# Fitting a nanobody to the quinol monooxygenase YgiN

The starting design is a 125-residue nanobody predicted to lie across a helical stretch and an adjoining loop of YgiN from Novosphingobium. Nothing here was measured: the structures and outcomes all come from computational prediction.

Target sequence: MQITAIVRLEVKPESMDAISATMREAIDVASAKPDCAMIDVTLAANDDPVMYLYEKWSSQDALDAHVASDFMQDLLGKLPGWLTAPPQVTIARTLQNEPVEG

Starting nanobody: QVQLQESGGGTVQPGGSLKLSCSAAPEYTSSIYYMGWFRQAPGQEREFVAGISWRGGKTYYADSVKGRFTISRDNAMNAVYLQMNSVKAEDTAVYYCAAGTNKYGVLWPELIDYWGQGTQVTVSS

Predicted structure:
């Protein structure tokens, strides 16, 4: 079952450049995996130092394998130095299209 | 209550060494992603010291202890150890064993699911 990971990151303002560089690498790493259907890393539309990530994965197991990878484990270890609060992570599933009326 | 069993705290001279131990009861081990150590000095927030991932064995250290402390694990004993070398007065704190079932929780006290009762480490000249 395809899932969506929705992530909100509250970033220390002085760390925005560093986390942005790492997030560009994260996009390359995730999007190279066949199980990653989409990854989008965005900034708050105002000047708040907040990032939002939207990722679609083919299954929970696929996302879990990605998180366990060396790259992601290293990234997670850097986050306390870059964030003012723990990452907020929500897992969702795709809403199905309605059947054609018969 | 969580069944984390801590030991090894005590008083040590500056520059000395101490080893902390923590074990988890077997019924908790299948859900644990990380184990590690946090510490809290009087009047301060609980802060990360060291952590280890349960599957890959990747280790994480606070900058203040890097090069002086070593975390290790024994999967057969469901245990983690903190070897503290070259201790300084600023290492004086209550040290808490921590275990987390959240993939993001290794370095965030807010995401730790299980805490030990704490063991006092005092560095005094």
């Amino acid at each position: 079952m395809q899932i969506t990971a929705i992530v909100r990151l509250e970033v220390k303002p002085e760390s925005m450049d560093a986390i942005s560089a790492t997030m560009r690498e994260a996009i390359d790493v995730a999007s190279a995996k066949p199980d990653c259907a989409m990854i989008d890393v965005t900034l708050a539309a105002n000047d708040d130092p907040v990032m939002y990530l939207y990722e679609k994965w083919s299954s929970q197991d696929a996302l879990d394998a990605h998180v366990a990878s060396d790259f992601m484990q290293d990234l997670l270890g850097k986050l306390p130095g870059w964030l003012t609060a723990p990452p907020q992570v929500t897992i969702a599933r795709t809403l199905q299209n309605e059947p054609v009326e018969g | 209550q969580v069944q984390l069993q801590e030991s090894g705290g005590g008083t040590v001279q500056p520059g000395g060494s101490l080893k902390l131990s923590c074990s988890a009861a077997p019924e908790y081990t299948s859900s644990i992603y990380y184990m590690g150590w946090f510490r809290q000095a009087p009047g301060q927030e609980r802060e990360f010291v060291a952590g280890i991932s349960w599957r890959g064995g990747k280790t994480y250290y606070a900058d203040s202890v890097k090069g002086r402390f070593t975390i290790s694990r024994d999967n057969a004993m469901n245990a983690v150890y903190l070897q503290m070398n070259s201790v300084k007065a600023e290492d004086t704190a209550v040290y808490y064993c921590a275990a987390g079932t959240n993939k993001y929780g290794v370095l965030w006290p807010e995401l730790i699911d299980y805490w030990g009762q704490g063991t006092q480490v005092t560095v005094s000249s």

Numbering runs sequentially along each chain, without an antibody scheme. The binder's Y34 in CDR1 and K58 and Y60 in CDR2 gather around target Q73. In CDR3, K103 pairs with target D64 and Y104 touches target V89, while L107, W108, E110 and L111 cover a proline-rich patch around target P80 and P86.

All mutations are in the binder. Each variant is built on, and compared with, the best design so far, called the current lead.

## CDR3 and the aromatics near target Q73

What does K103Y+Y104L do to CDR3? It replaces the lysine salt-bridged to target D64 and the tyrosine resting on target V89. The variant is inferior by the score, so the starting design stays. The pose shifts, placing Y103 against target A5, L63, V67, V89 and I91, and L104 against target V7, L76, P87 and V89. This added hydrophobic contact may not repay the lost charge pair and the displacement.

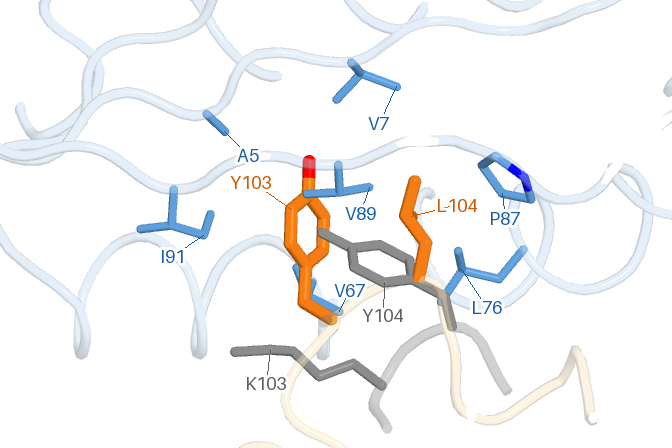
K103Y+Y104L with target A5, V7, V67, L76, P87, V89 and I91, showing old side chains in gray, new ones in orange and target residues in blue. Only one of the repeated predictions is pictured each time, with dashes for its possible hydrogen bonds; the description keeps to bonds found in a majority of the models.

How does Y34F+G56F fare? Binder Y34 hydrogen-bonds to target Q73, while G56 in CDR2 has no lasting contact. The result is a predicted gain, and both mutations enter the current lead. F34 makes no stable contact, but F56 lies against target A68 and Q73. Binder S53 now hydrogen-bonds to Q73, and binder Y104 to target Q60. A ring covering the helix where glycine offered no side chain is a plausible reason, though neither mutation is tested alone.

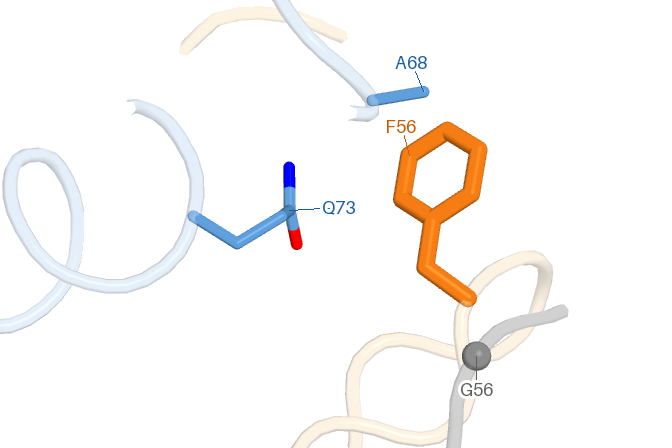
G56F beside target A68 and Q73.

## Along the target helices and the P86 loop

What follows from S53N+L111Q? Binder S53 holds that hydrogen bond to target Q73, and L111 leans on target P86. The predicted loss is large. The model finds no reliable placement for the nanobody, so there are no contacts to explain why.

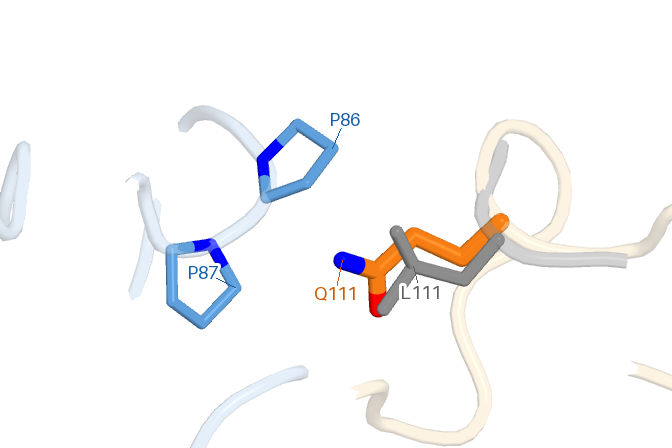
L111Q near target P86 and P87.

What about two positive charges, as in Y60R+L111K? Binder Y60 hydrogen-bonds to the side chain and backbone of target Q73 and covers target G77, while L111 meets target P86. The calculation strongly disfavors the pair, and the binding mode becomes uncertain. Flexible, charged chains may be poor substitutes on surfaces as nonpolar as glycine and proline.

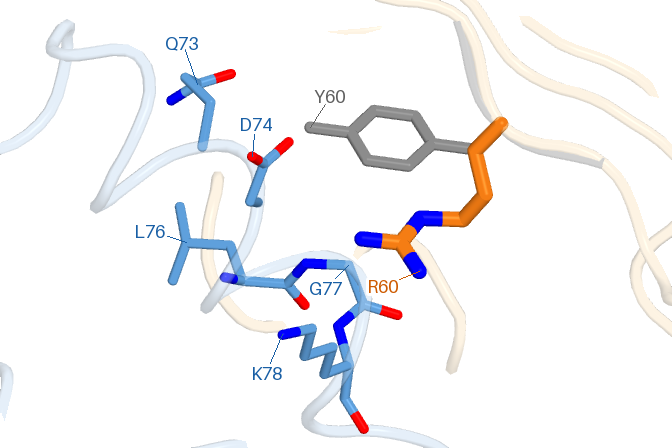
Y60R, laid onto the earlier design's pose, with target Q73, D74, L76, G77 and K78.

How does the interface respond to Y60S+K103L? The binder tyrosine again comes off target Q73 and G77, and the lysine off target D64. This variant is far inferior by the score and has no dependable pose. Serine probably lacks the tyrosine's reach, and leucine cannot form a salt bridge, so two anchors may go at once.

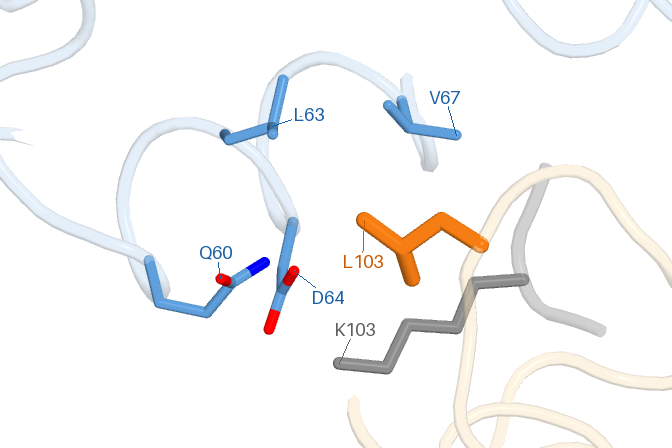
K103L near target Q60, L63, D64 and V67.

Where does Y104M+L107D lead? Binder Y104 hydrogen-bonds to target Q60 and sits on target L63, V67 and V89, while L107 covers target G77 and P80. A large predicted loss follows, with the nanobody's position unresolved. Methionine lacks the hydroxyl, and aspartate would bring a charge to a nonpolar spot. Either could be responsible.

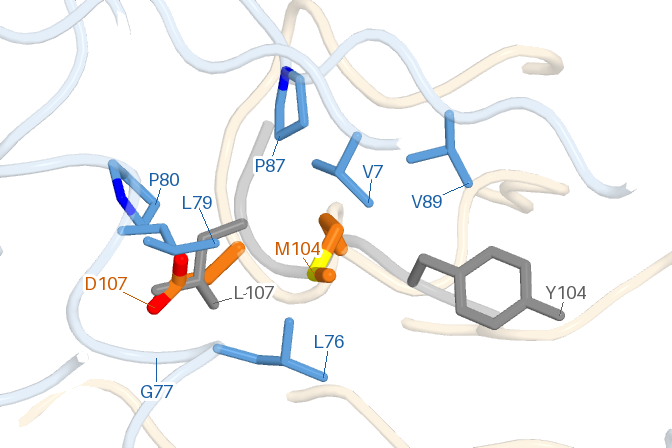
Y104M+L107D among target V7, L76, G77, L79, P80, P87 and V89.

What happens with the hydrophobic swaps F56I+L107V? Binder F56 rests on target A68 and Q73, and L107 on target G77 and P80. The variant is heavily disfavored by the calculation, and no trustworthy complex emerges. Both replacements are smaller and branch near the backbone, which suggests that reach and shape matter as well as hydrophobicity.

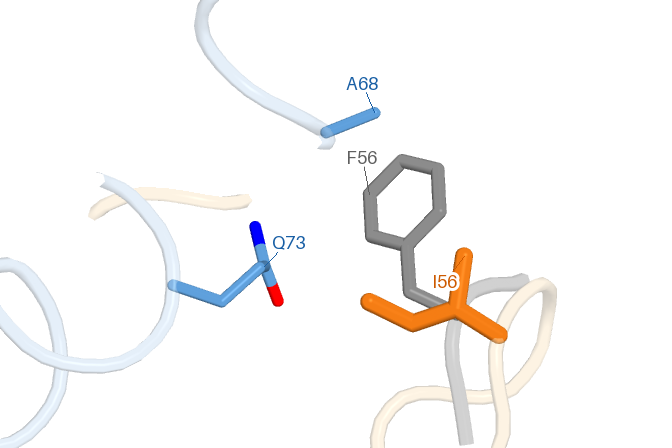
F56I, laid onto the earlier design's pose, with target A68 and Q73.

What is the effect of K103P+L111I? These CDR3 positions supply the salt bridge to target D64 and the contact with target P86. The pair scores as far inferior, again without a settled pose. Proline removes the charge and constrains the loop backbone, making it the likelier suspect, though isoleucine may contribute.

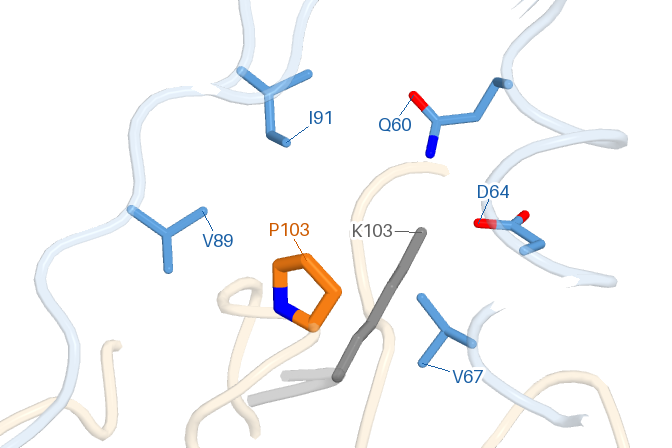
K103P near target Q60, D64, V67, V89 and I91.

How does Y60F+L111R compare? It removes the binder hydroxyl that bonds to target Q73 and changes the leucine on target P86. The outcome is another large predicted loss, with no convincing placement. The hydroxyl may matter even when the ring remains, but the arginine could also account for the result.

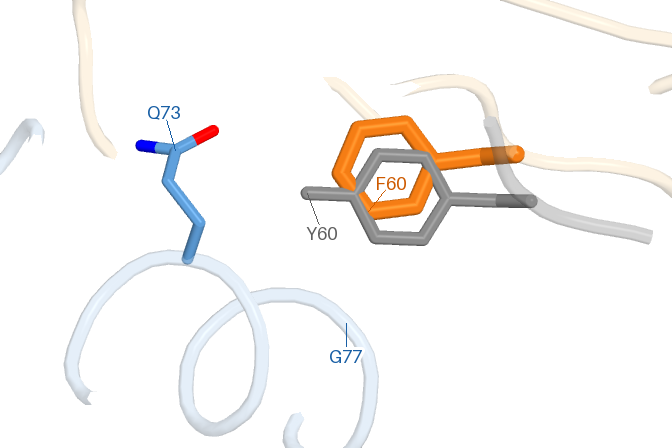
Y60F beside target Q73 and G77.

What comes of G100V+L111Q? Binder G100 in CDR3 has no regular target contact, and L111 still lies on target P86. The calculation strongly favors this variant, and both mutations join the current lead. V100 makes no lasting contact either, and Q111 only grazes target P86 and P87. Elsewhere, binder F34 settles on target L76 and G77, and Y60 hydrogen-bonds to target D74. Binder S53 loses its bond to target Q73, Y60 its bond to that residue's backbone, and F56 its contact with target A68.

The mutated residues' own contacts do not explain the gain. Since L111Q fared badly alongside S53N, one possibility is that valine restricts CDR3 to a shape that seats the whole interface better.

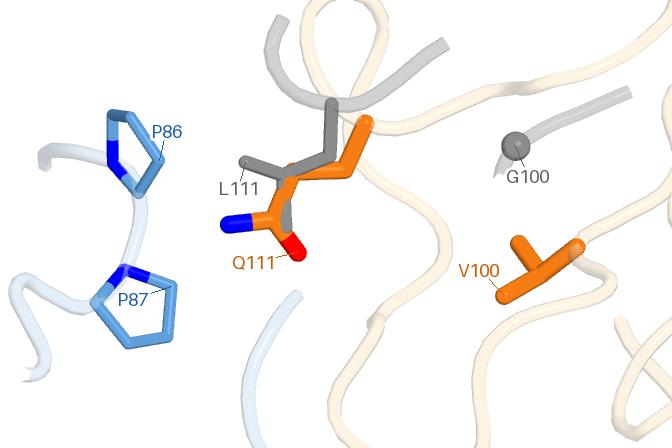
G100V+L111Q with target P86 and P87.

## Around target D64 and D74

What does Y33W+Y60K change? Binder Y33 in CDR1 only brushes target Q73, whereas Y60 now bonds to target D74 and lies along D74, G77 and K78. The variant is far inferior by the score. W33 reaches target D64 and A68, but K60 hardly meets the helix, and binder K58 loses a salt bridge to D74. The tryptophan's new contacts apparently cannot offset the loosening of CDR2.

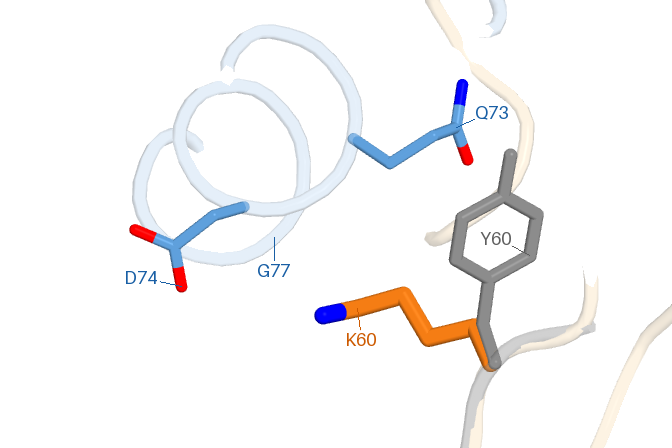
Y60K with target Q73, D74 and G77, the old binder laid onto the new pose.

And if the rings are exchanged for others, in Y60W+Y104F? Binder Y60 hydrogen-bonds to target D74, and Y104 bonds to target Q60 and D64 while touching L63 and V67. This is a predicted loss, though not a large one. W60 still covers target D74, G77 and K78, and F104 contacts target L63, V67, V89 and I91. Neither keeps its predecessor's hydrogen bonding, which suggests that these sites reward a ring with a polar tip.

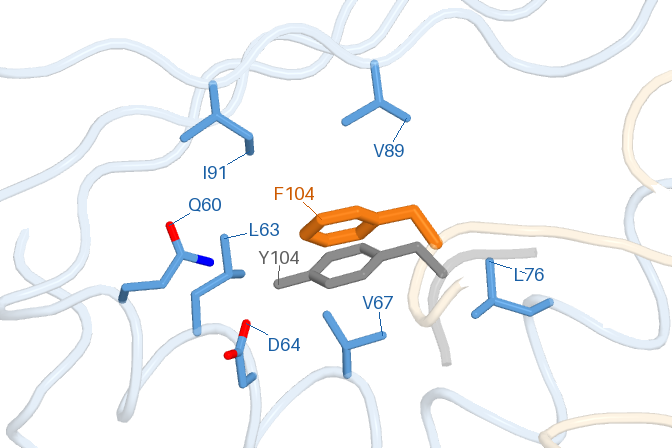
Y104F among target Q60, L63, D64, V67, L76, V89 and I91.

What does the model make of Y33K+Y104P? Binder Y33 is at the fringe of target Q73, while Y104 engages target Q60, L63, D64 and V67. The pair is strongly disfavored, and the docking is too uncertain to interpret. Proline seems the likelier cause, since it removes both ring and hydroxyl and may distort CDR3.

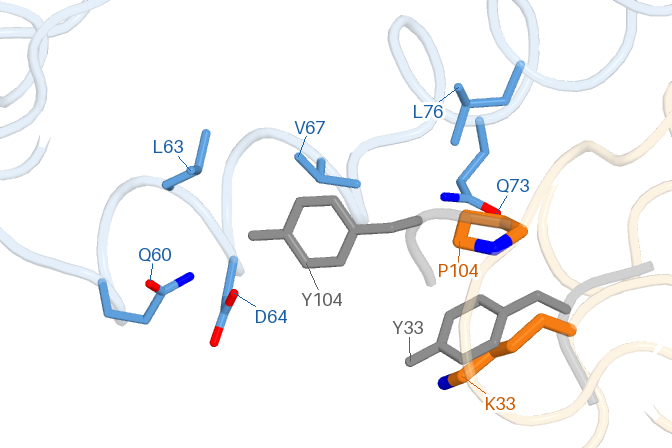
Y33K+Y104P, laid onto the earlier design's pose, with target Q60, L63, D64, V67, Q73 and L76.

How does replacing two lysines, K58G+K103Y, turn out? Binder K58 pairs with target D74, while K103 lies against target D64 and V67 and bonds through its backbone to target Q73. The variant is inferior by the score. Y103 preserves those contacts and adds a hydrogen bond to D64, but G58 offers the target nothing, and binder Y104 slips off target L63. Leaving D74 without its partner at position 58 may be the main cost.

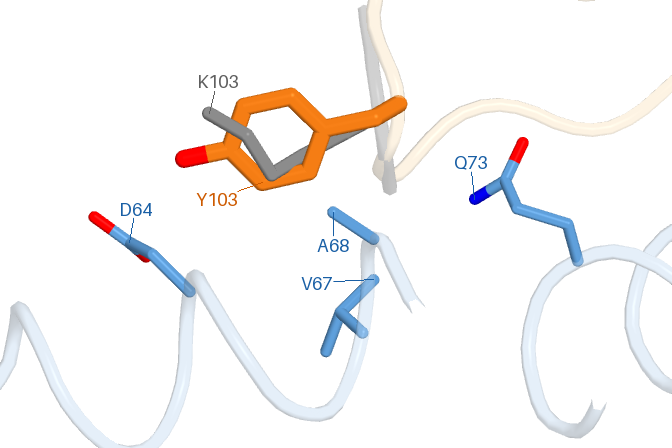
K103Y beside target D64, V67, A68 and Q73.

What results from F56S+Y60L in CDR2? Binder F56 now covers target S69, D70 and Q73, and Y60 covers target D74, G77 and K78. The predicted loss is large. S56 hydrogen-bonds to D74, L60 touches target P80 instead, and binder R55 gains a salt bridge to D70. These contacts probably cannot replace broad rings lying against the helix.

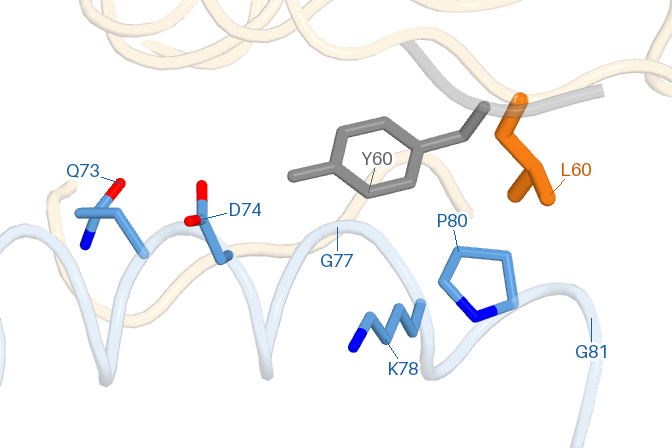
Y60L near target Q73, D74, G77, K78, P80 and G81.

## CDR2 and the patch around target P80

What does S53N+K58H+W108M bring? Binder S53 currently has no stable contact, K58 pairs with target D74, and W108 spreads over target P80 and L83 through P86. The variant is superior by the score, and all three mutations are kept. N53 hydrogen-bonds to target Q73, and H58 bonds to target D70 while staying against D74. M108 retains P80, L83 and A85, and binder E110 and Q111 close onto P86.

The added polar bonds and slimmer side chain may improve the fit, but their shares cannot be separated. S53N and L111Q, strongly disfavored together earlier, now coexist, so their effect seems to depend on the surrounding residues.

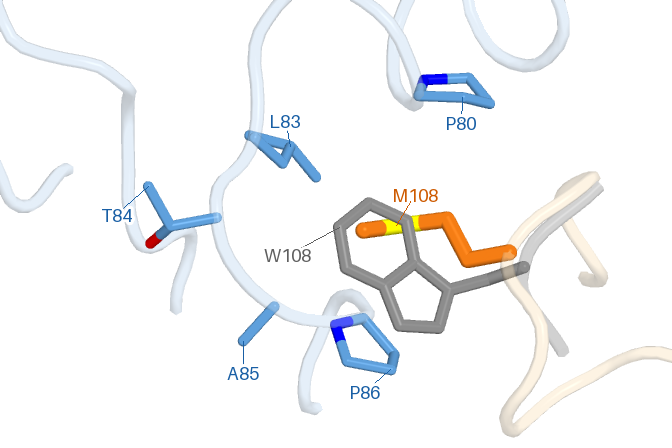
W108M against target P80, L83, T84, A85 and P86.

## What this target asks of a binder

The best design overall carries Y34F+S53N+G56F+K58H+G100V+W108M+L111Q. It is far superior to the start by the score, and its interface is predicted with confidence.

Final nanobody: QVQLQESGGGTVQPGGSLKLSCSAAPEYTSSIYFMGWFRQAPGQEREFVAGINWRFGHTYYADSVKGRFTISRDNAMNAVYLQMNSVKAEDTAVYYCAAVTNKYGVLMPEQIDYWGQGTQVTVSS

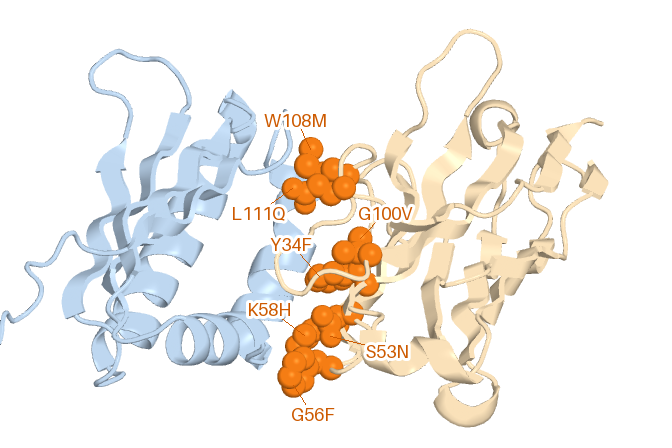
The final complex, with the target in pale blue, the binder in pale orange and side chains that differ from the start as orange spheres.

Along the target stretch from S69 to K78, the predictions favor aromatic cover from binder F34, F56 and Y60, together with hydrogen bonds from N53, H58 and Y60 to target Q73, D70 and D74 respectively. Near target Q60 to V67, they favor binder K103 beside D64, and Y104 with its ring on L63 and V67 and its hydroxyl serving Q60 and D64.

The nonpolar patch around target P80 is modelled as suiting hydrophobic side chains, here binder V106 and M108, with E110 and Q111 resting on target P86. Valine at binder position 100 may help indirectly.

The calculation disfavors every variant that replaces binder Y60, K103 or Y104, as well as those that shrink F56, shorten or charge L107, or put a positive charge at position 111. Both variants that add proline to CDR3 fare badly too. Because mutations always come in combination, these are cautions rather than rules for single residues, but the pattern favors keeping the tyrosines and their hydrogen bonds over trading them for more hydrophobic contact.